Reading a minibinder's interface with a DUF3077 protein

The starting design is a helical minibinder of 94 residues, lying against a largely helical surface of its target, a DUF3077 domain-containing protein from Pseudomonadaceae. Every structure and binding outcome here is computed, not measured at the bench.

Target: MQHDDLANSLDECSGLIGQAKISQGTRNHLLSQASIYALFLSDLSSGRLTPDRSHGNAVNSMLELISEFCSQVRTALNTHQAE

Starting binder: SDDDWKEFYRKVAKIQGIPADKVDEFIKKQINKFKKFVRLYYRLLEDLFGPEETKKMRARIKKNLAKHLGKKELKKFMKEVEEEEEEEEEEEQQ

A model of the two together, with the target as the first chain:
Amino acid sequence: MQHDDLANSLDECSGLIGQAKISQGTRNHLLSQASIYALFLSDLSSGRLTPDRSHGNAVNSMLELISEFCSQVRTALNTHQAE
Amino acid sequence: SDDDWKEFYRKVAKIQGIPADKVDEFIKKQINKFKKFVRLYYRLLEDLFGPEETKKMRARIKKNLAKHLGKKELKKFMKEVEEEEEEEEEEEQQ
């Protein structure tokens, strides 16, 4: 299921944020963003949110924003490359 | 504060090769994307559940933000989300 893969990716990114060499303020802000994205994905997977076809563009936009965030975290905060 | 987001997005801009004269614009766009997400989440909740149940769910979103943001930062963020939502409604008037 596509949301499970994205949720796993986001969980990995939260770990990267937690260990990155960044200010505590930056860490807190990124973790808050990851937490909201995770909440939305949980709402979809649990069935709390059941968007219909009329919401497809909004839901897809939200999923793309989460995916972009995860990509940005991986490329900018990989601990092996965080110097 | 916004400076904390800027540290991260400067790193992103460097990796993506964003020209120096476009970096500030890039950062502003990235910060606004998260605010847009929250607004879309709120609108989706209102469409699916109506305003009373959405009130409970908005509190849930706010509580999640508060896990990591201080009270002052959270209040500022939520004000900015609400201000841009108000501007969008004015632009949609007939």

The binder's opening loop and helix 1 sit by target Thr26, His29, Leu30 and the stretch from Gln72 to Leu77. Helix 2 crosses target Ile36, Tyr37, Phe40 and Met62 on its way to His55, and helix 3 runs back along target Leu39, Ser35 and Ser32. All mutations are in the binder, and target residues are labelled as such. Each variant is made from, and compared with, the best design so far, called the incumbent.

1. Q: Trp5, in the opening loop, rests on target His29, Leu30 and Gln33, while Glu73 in helix 4 grazes target His29. Statement: Trp5 to Ala with Glu73 to Leu would impair recognition. True?
A: Not true; predicted recognition improves, and this variant becomes the incumbent. Ala5 still touches target His29, while Leu73 has no lasting partner. The contacts do not explain the gain, though shedding a bulky ring may let the loop settle more comfortably. Either mutation could be responsible.

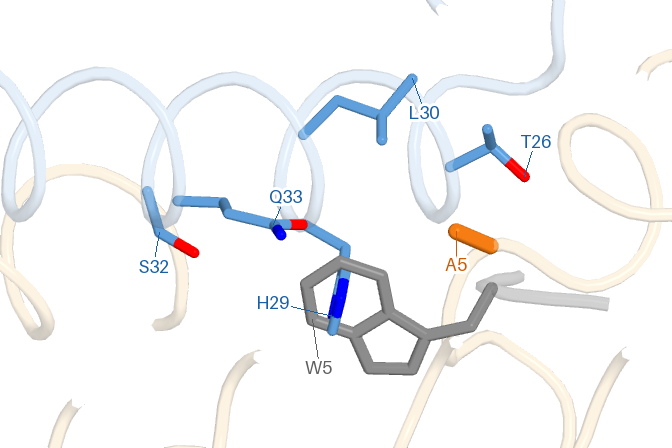
Trp5 to Ala, with the old side chain gray, the new one orange, and target residues including His29, Leu30 and Gln33 blue. Only one of the repeated predictions is pictured each time, with dashes for its possible hydrogen bonds; the text follows the consensus of the predictions, so the two can differ.

2. Q: Ala5 touches target His29, and Leu65 in helix 3 leans on target Ile36. Is the variant with Ala5 to Val and Leu65 to Val a weaker or stronger partner?
A: Far weaker, the prediction says, so the incumbent stays. Both valines keep those partners, leaving the drop without an obvious cause. Valine branches close to the backbone and suits helices less well than leucine, so it may unsettle helix 3.

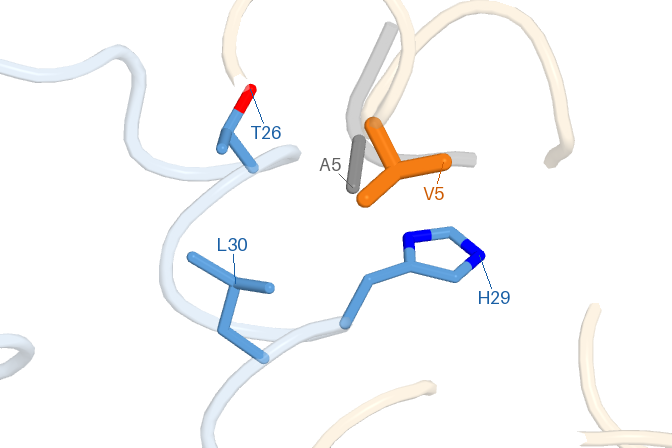
Ala5 to Val beside target Thr26, His29 and Leu30.

3. Q: Ala5 sits on target His29, and Lys11 in helix 1 brushes target Lys21, Ile22, Ala76 and Leu77. Briefly: Ala5 to Leu plus Lys11 to Asn, and binding?
A: Essentially no predicted effect, and neither is kept. Leu5 still meets target His29, Asn11 finds no steady partner, and binder Glu7 loses its hydrogen bonds to target Ser23 and Thr26. The lysine's glancing contacts probably contribute little.

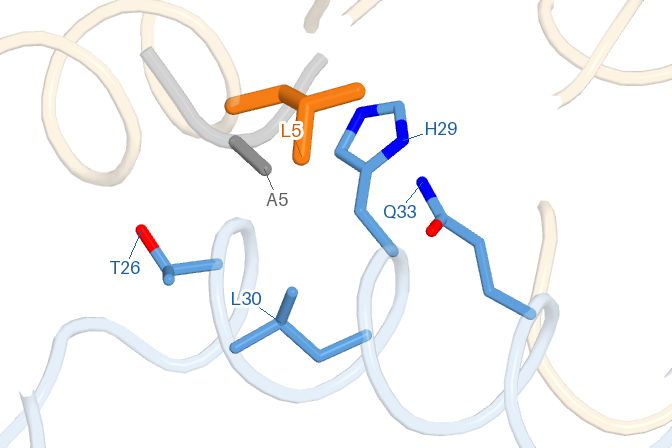
Ala5 to Leu beside target Thr26, His29, Leu30 and Gln33.

4. Q: In helix 1, Phe8 nestles among target Leu30, Gln72, Val73, Ala76 and Leu77, and Val12 touches target Gln72. Statement: Phe8 to His with Val12 to Tyr would impair recognition. True?
A: True, modelled recognition is impaired, and the incumbent stands. The binder shifts, leaving His8 without a stable contact and Tyr12 just reaching target Lys21. Polar histidine likely suits this greasy patch poorly, though the larger tyrosine could also drive the movement.

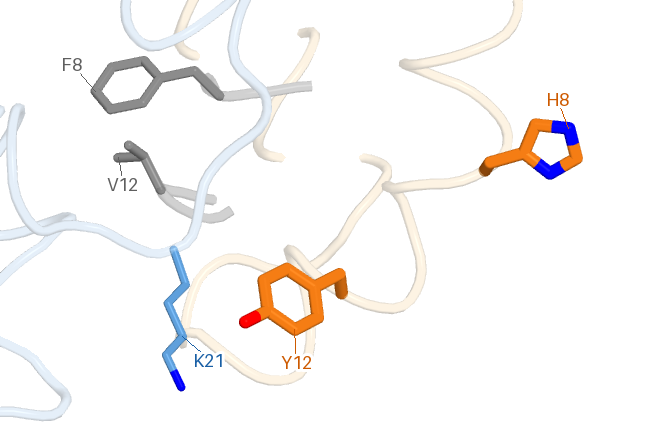
Phe8 to His and Val12 to Tyr with target Lys21, the old binder overlaid on the new pose.

5. Q: In helix 2, Phe37 and Tyr41 share target Ile36, Phe40 and Met62. Phe37 also meets target Tyr37, Leu65 and Ile66, while Tyr41 hydrogen-bonds to target Asp43 and the backbone of target Phe40. Do Phe37 to His and Tyr41 to Leu make a weaker or stronger partner?
A: A far weaker one is predicted, and it is discarded. The binder cannot be placed reliably, so there are no new contacts to read. Presumably one or both original rings anchor it on this hydrophobic surface.

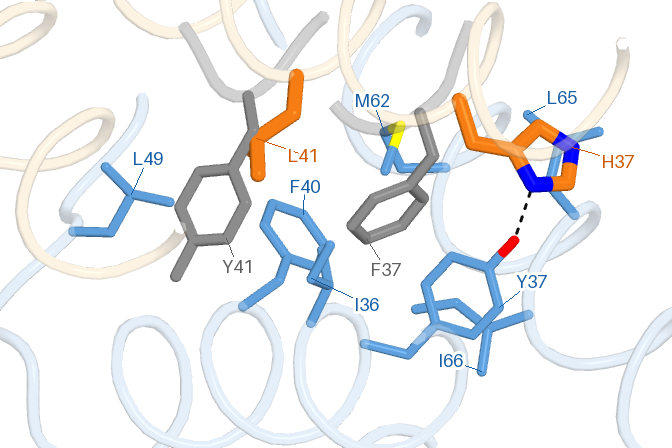
Phe37 to His and Tyr41 to Leu with target Ile36, Tyr37, Phe40 and Met62.

6. Q: Leu48, ending helix 2, lies against target Pro51 and His55, and binder Leu65 against target Ile36. Briefly: Leu48 to Gln plus Leu65 to Gln, and binding?
A: The pair impairs computed binding and is dropped. Gln48 turns to hydrogen-bond with the target loop at Arg48 and Thr50, while Gln65 stays on target Ile36. The new bonds may not repay the cost of pulling polar amides out of water.

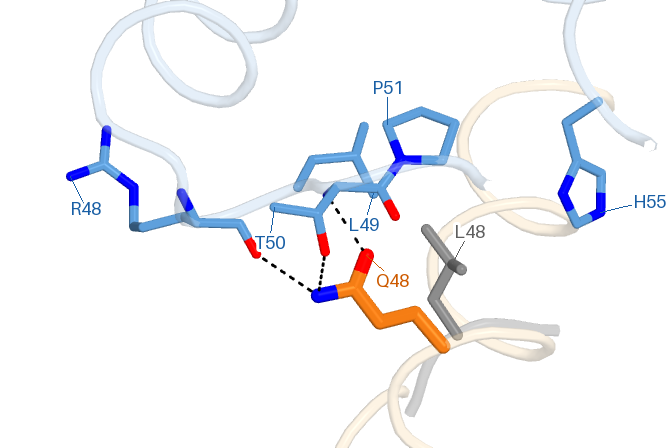
Leu48 to Gln near target Arg48, Thr50, Pro51 and His55.

7. Q: Tyr41 lies on target Ile36, Phe40 and Met62 and bonds to target Asp43, while binder Leu65 also covers target Ile36. Statement: Tyr41 to Leu with Leu65 to Arg would impair recognition. True?
A: True, recognition is expected to suffer, so the incumbent remains. Leu41 keeps target Phe40 and Met62 but loses the tyrosine's hydrogen bonds. Arg65 adds bonds to target His29 and Ser32. The missing hydroxyl, or a charge beside hydrophobic target Ile36, could account for the loss.

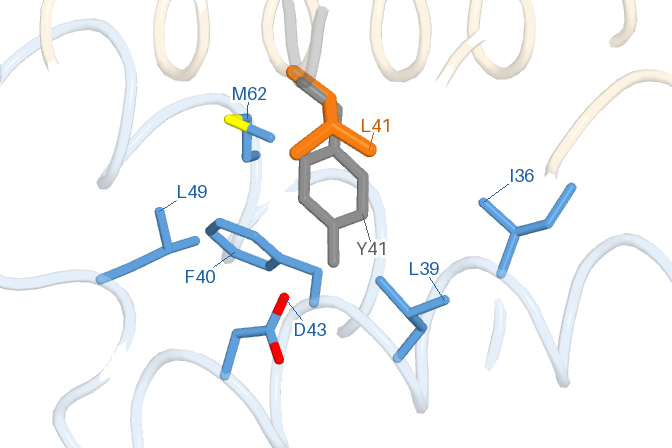
Tyr41 to Leu among target Ile36, Phe40, Asp43 and Met62.

8. Q: Val12 touches target Gln72, and Leu40 in helix 2 touches target Met62. Is the variant with Val12 to Thr and Leu40 to Ile a weaker or stronger partner?
A: Apparently neither, as modelled, and the incumbent is retained. Both replacements keep the same partners. Threonine resembles valine in shape, and isoleucine matches leucine in size and greasiness, which probably explains the tolerance.

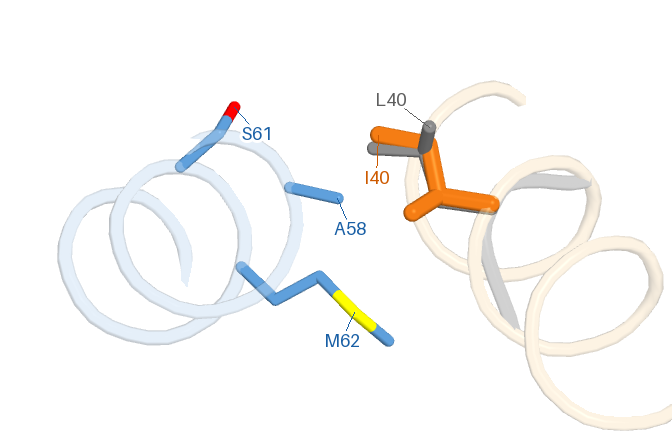
Leu40 to Ile beside target Ala58, Ser61 and Met62.

9. Q: Ala5 meets target His29, while Asn64 in helix 3 hydrogen-bonds to target Ser35 and touches target Ile36. Briefly: Ala5 to Leu plus Asn64 to Ser, and binding?
A: No appreciable effect is predicted, and nothing carries forward. Leu5 stays on target His29, and the shorter Ser64 only skims the surface. The asparagine's bond seems dispensable, unless packing gained further along helix 3 offsets its loss.

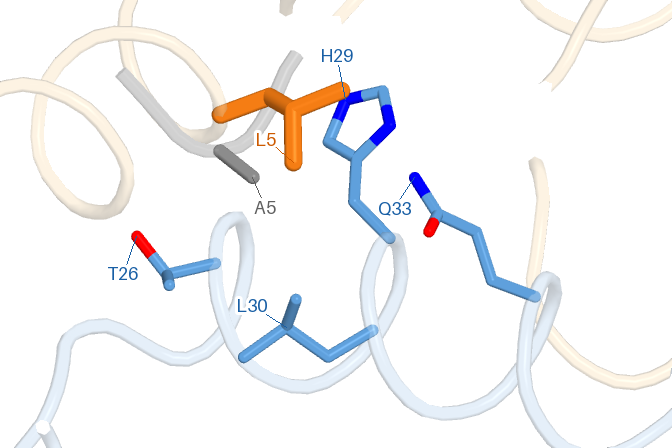
Ala5 to Leu with target Thr26, His29, Leu30 and Gln33.

10. Q: Val12 rests on target Gln72, and Asp47 in helix 2 both touches and hydrogen-bonds to target His55. Statement: Val12 to Ser with Asp47 to Tyr would impair recognition. True?
A: True, computed recognition declines, and both are set aside. Ser12 hardly reaches the target. Tyr47 lies on target His55 without the hydrogen bond, and binder Leu48 loses that histidine. Serine may be too small, or tyrosine may crowd its neighbor.

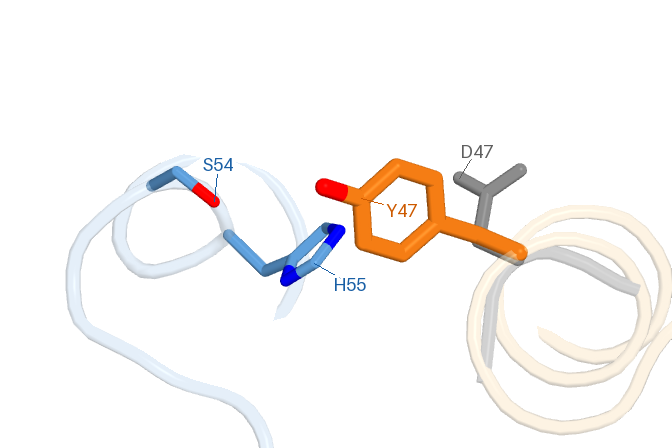
Asp47 to Tyr beside target Ser54 and His55.

11. Q: Ile15 in helix 1 contacts target Ala76, and Leu48 contacts target Pro51 and His55. Do Ile15 to Leu and Leu48 to Met make a weaker or stronger partner?
A: Neither, by prediction, so the incumbent holds. Leu15 adds target Thr75 and Met48 adds target Leu49 and Thr50, while some hydrogen bonds lapse elsewhere. Set beside the glutamine variant, this suggests that position 48 prefers a nonpolar side chain but allows different shapes.

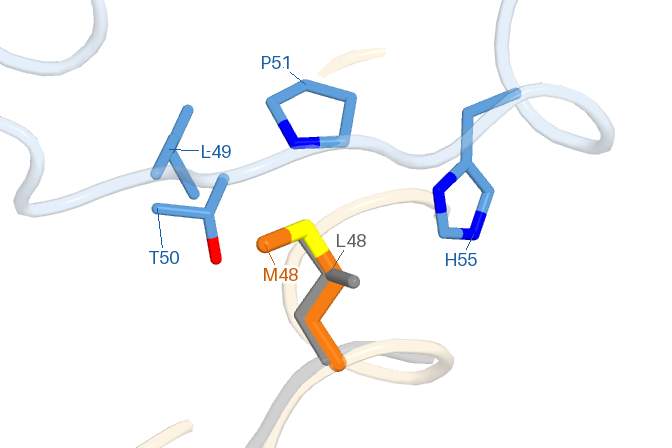
Leu48 to Met against target Leu49, Thr50, Pro51 and His55.

12. Q: Phe37 sits among target Ile36, Tyr37, Phe40, Met62, Leu65 and Ile66, while Leu69 in helix 3 touches target Ser32. Briefly: Phe37 to Asn plus Leu69 to Ile, and binding?
A: The pair greatly impairs predicted binding and is rejected. Asn37 hydrogen-bonds to target Tyr37 but gives up target Ile36, Phe40 and Ile66, and Ile69 makes only faint contact. As with histidine here, a smaller, more polar side chain probably leaves the hydrophobic site poorly filled.

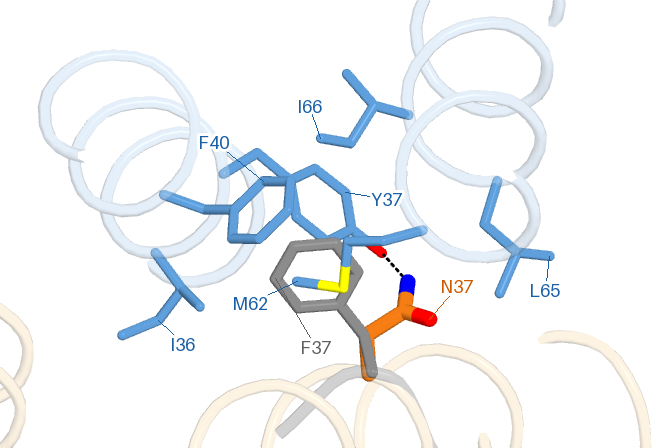
Phe37 to Asn among target Ile36, Tyr37, Phe40, Met62, Leu65 and Ile66.

13. Q: In helix 1, Tyr9 grazes target Gln33, Phe69 and Gln72, and Lys11 brushes target Lys21, Ile22, Ala76 and Leu77. Statement: Tyr9 to Trp with Lys11 to Glu would impair recognition. True?
A: Not true; modelled recognition improves, making this the incumbent. Trp9 settles on target Phe69 and Gln72, Glu11 hydrogen-bonds to target His80, and binder Asp2 gains bonds to target Thr26. A broader ring and a hydrogen-bond acceptor plausibly turn glancing contacts into useful ones, though their shares cannot be separated.

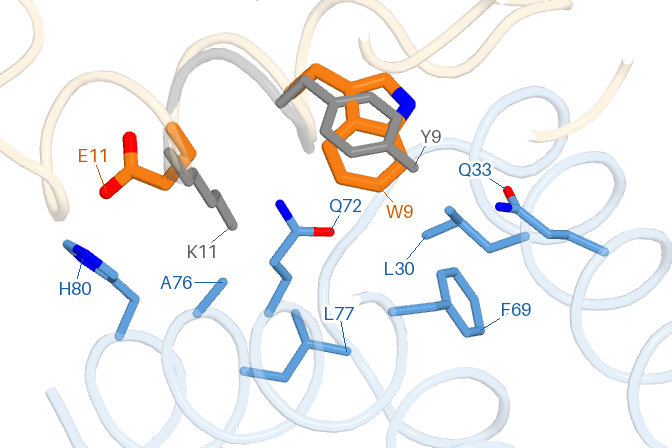
Tyr9 to Trp and Lys11 to Glu with target Phe69, Gln72 and His80.

14. Q: Asp2, in the opening loop, bonds to target Thr26 through both backbone and side chain, and His68 in helix 3 lies on target Asn28, Leu31 and Ser32. Is the variant with Asp2 to Asn and His68 to Tyr a weaker or stronger partner?
A: Apparently neither, as computed, and it is not adopted. Asn2 keeps only the backbone bond, while Tyr68 holds the histidine's partners and adds target Ser35. The changes may be minor, or may cancel.

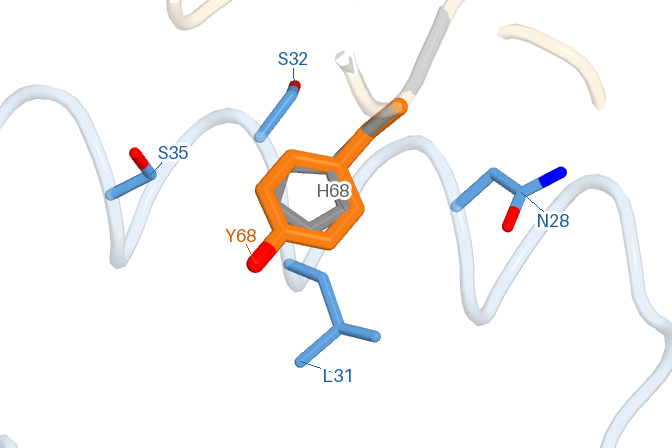
His68 to Tyr beside target Asn28, Leu31, Ser32 and Ser35.

15. Q: Leu44 in helix 2 meets target Pro51 and His55, and His68 meets target Asn28, Leu31 and Ser32. Briefly: Leu44 to Phe plus His68 to Gln, and binding?
A: They impair it in the prediction, so the incumbent stays. Phe44 trades target Pro51 for target Phe40 and Val59, Gln68 keeps the old partners, and binder Asp2 and Asp47 lose hydrogen bonds. The larger ring may nudge helix 2 out of place, although losing the ring at 68 could matter too.

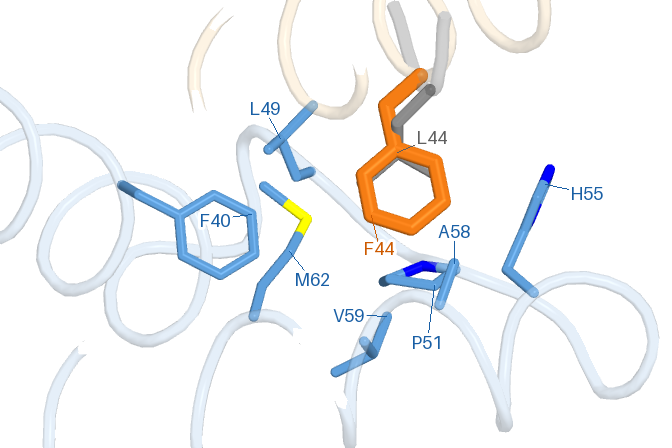
Leu44 to Phe among target Phe40, Pro51, His55 and Val59.

16. Q: Phe34 in helix 2 covers target Ser32, Gln33, Ile36 and Tyr37. Arg60 in helix 3 touches target Leu39 and forms a salt bridge with target Asp43, close to the like charge of target Arg48. Statement: Phe34 to Leu with Arg60 to Ala would impair recognition. True?
A: True, predicted recognition falls sharply, and neither is kept. Leu34 retains only target Gln33, and Ala60 scarcely reaches target Leu39. Losing aromatic packing and the salt bridge together likely outweighs any relief from repulsion.

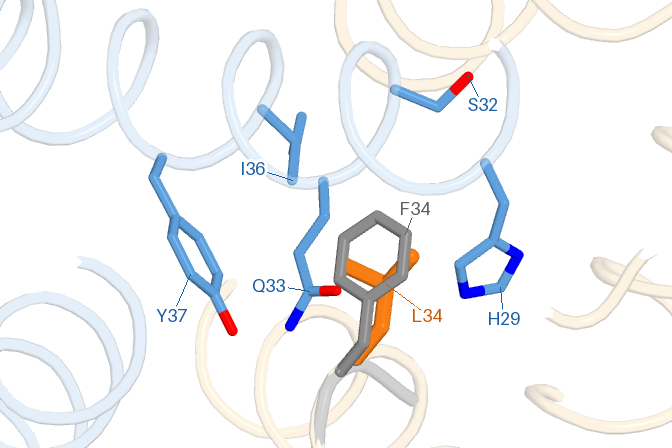
Phe34 to Leu beside target Ser32, Gln33, Ile36 and Tyr37.

17. Q: The backbone of Asp3, in the opening loop, bonds to target His29, and Phe8 rests on target Leu30, Val73, Ala76 and Leu77. Do Asp3 to Asn and Phe8 to Met make a weaker or stronger partner?
A: Much weaker, as modelled, leaving the incumbent in place. Asn3 has no persistent contact, and Met8 lies instead on target Gly25, Thr26 and His29. Like histidine, methionine fails to stay on the original patch, suggesting that shape matters there as well as hydrophobicity.

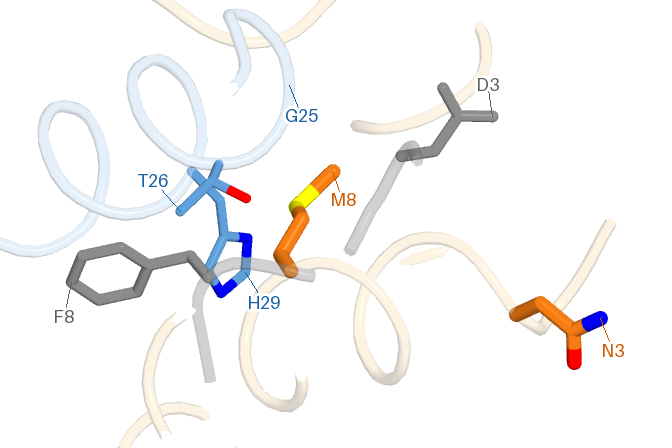
Phe8 to Met and Asp3 to Asn with target Gly25, Thr26 and His29, the old binder overlaid on the new pose.

The best design overall is variant 13, which carries Trp5 to Ala, Tyr9 to Trp, Lys11 to Glu and Glu73 to Leu. Its interface is modelled with confidence, and it is predicted to be a far better partner than the starting design.

Final binder: SDDDAKEFWREVAKIQGIPADKVDEFIKKQINKFKKFVRLYYRLLEDLFGPEETKKMRARIKKNLAKHLGKKLLKKFMKEVEEEEEEEEEEEQQ

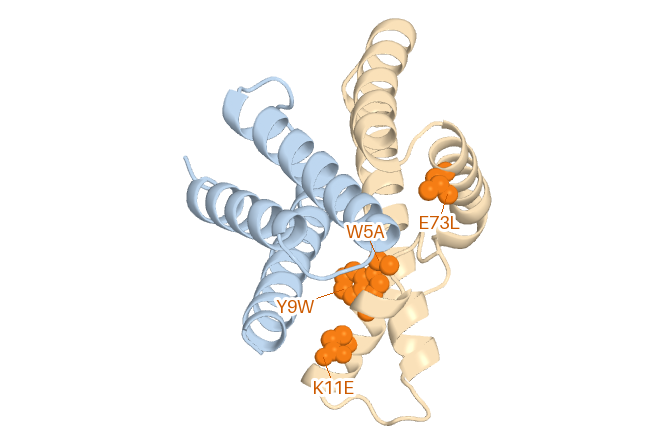
The final complex, with the target pale blue, the binder pale orange and side chains that differ from the start as orange spheres.

What does this target want from a binder? Since the mutations come in pairs, lessons about single positions are inferences. The predictions favor an aromatic face on helix 2, with Phe34, Phe37 and Tyr41 covering the surface around target Ile36, Tyr37, Phe40 and Met62, and with Tyr41 and Arg60 engaging target Asp43. On helix 1 they favor Phe8 against target Leu30, Val73 and Leu77, supported by a large ring at 9 and a glutamate at 11 facing target His80.

Around these anchors, the predictions favor leucine at binder positions 44 and 65, leucine or methionine at 48, and a valine-sized residue at 12. Alanine suffices at 5, and conservative swaps at 15 and 40 are tolerated. They disfavor shrinking the aromatic anchors or replacing hydrophobic packing with polar side chains, even when the replacement brings new hydrogen bonds.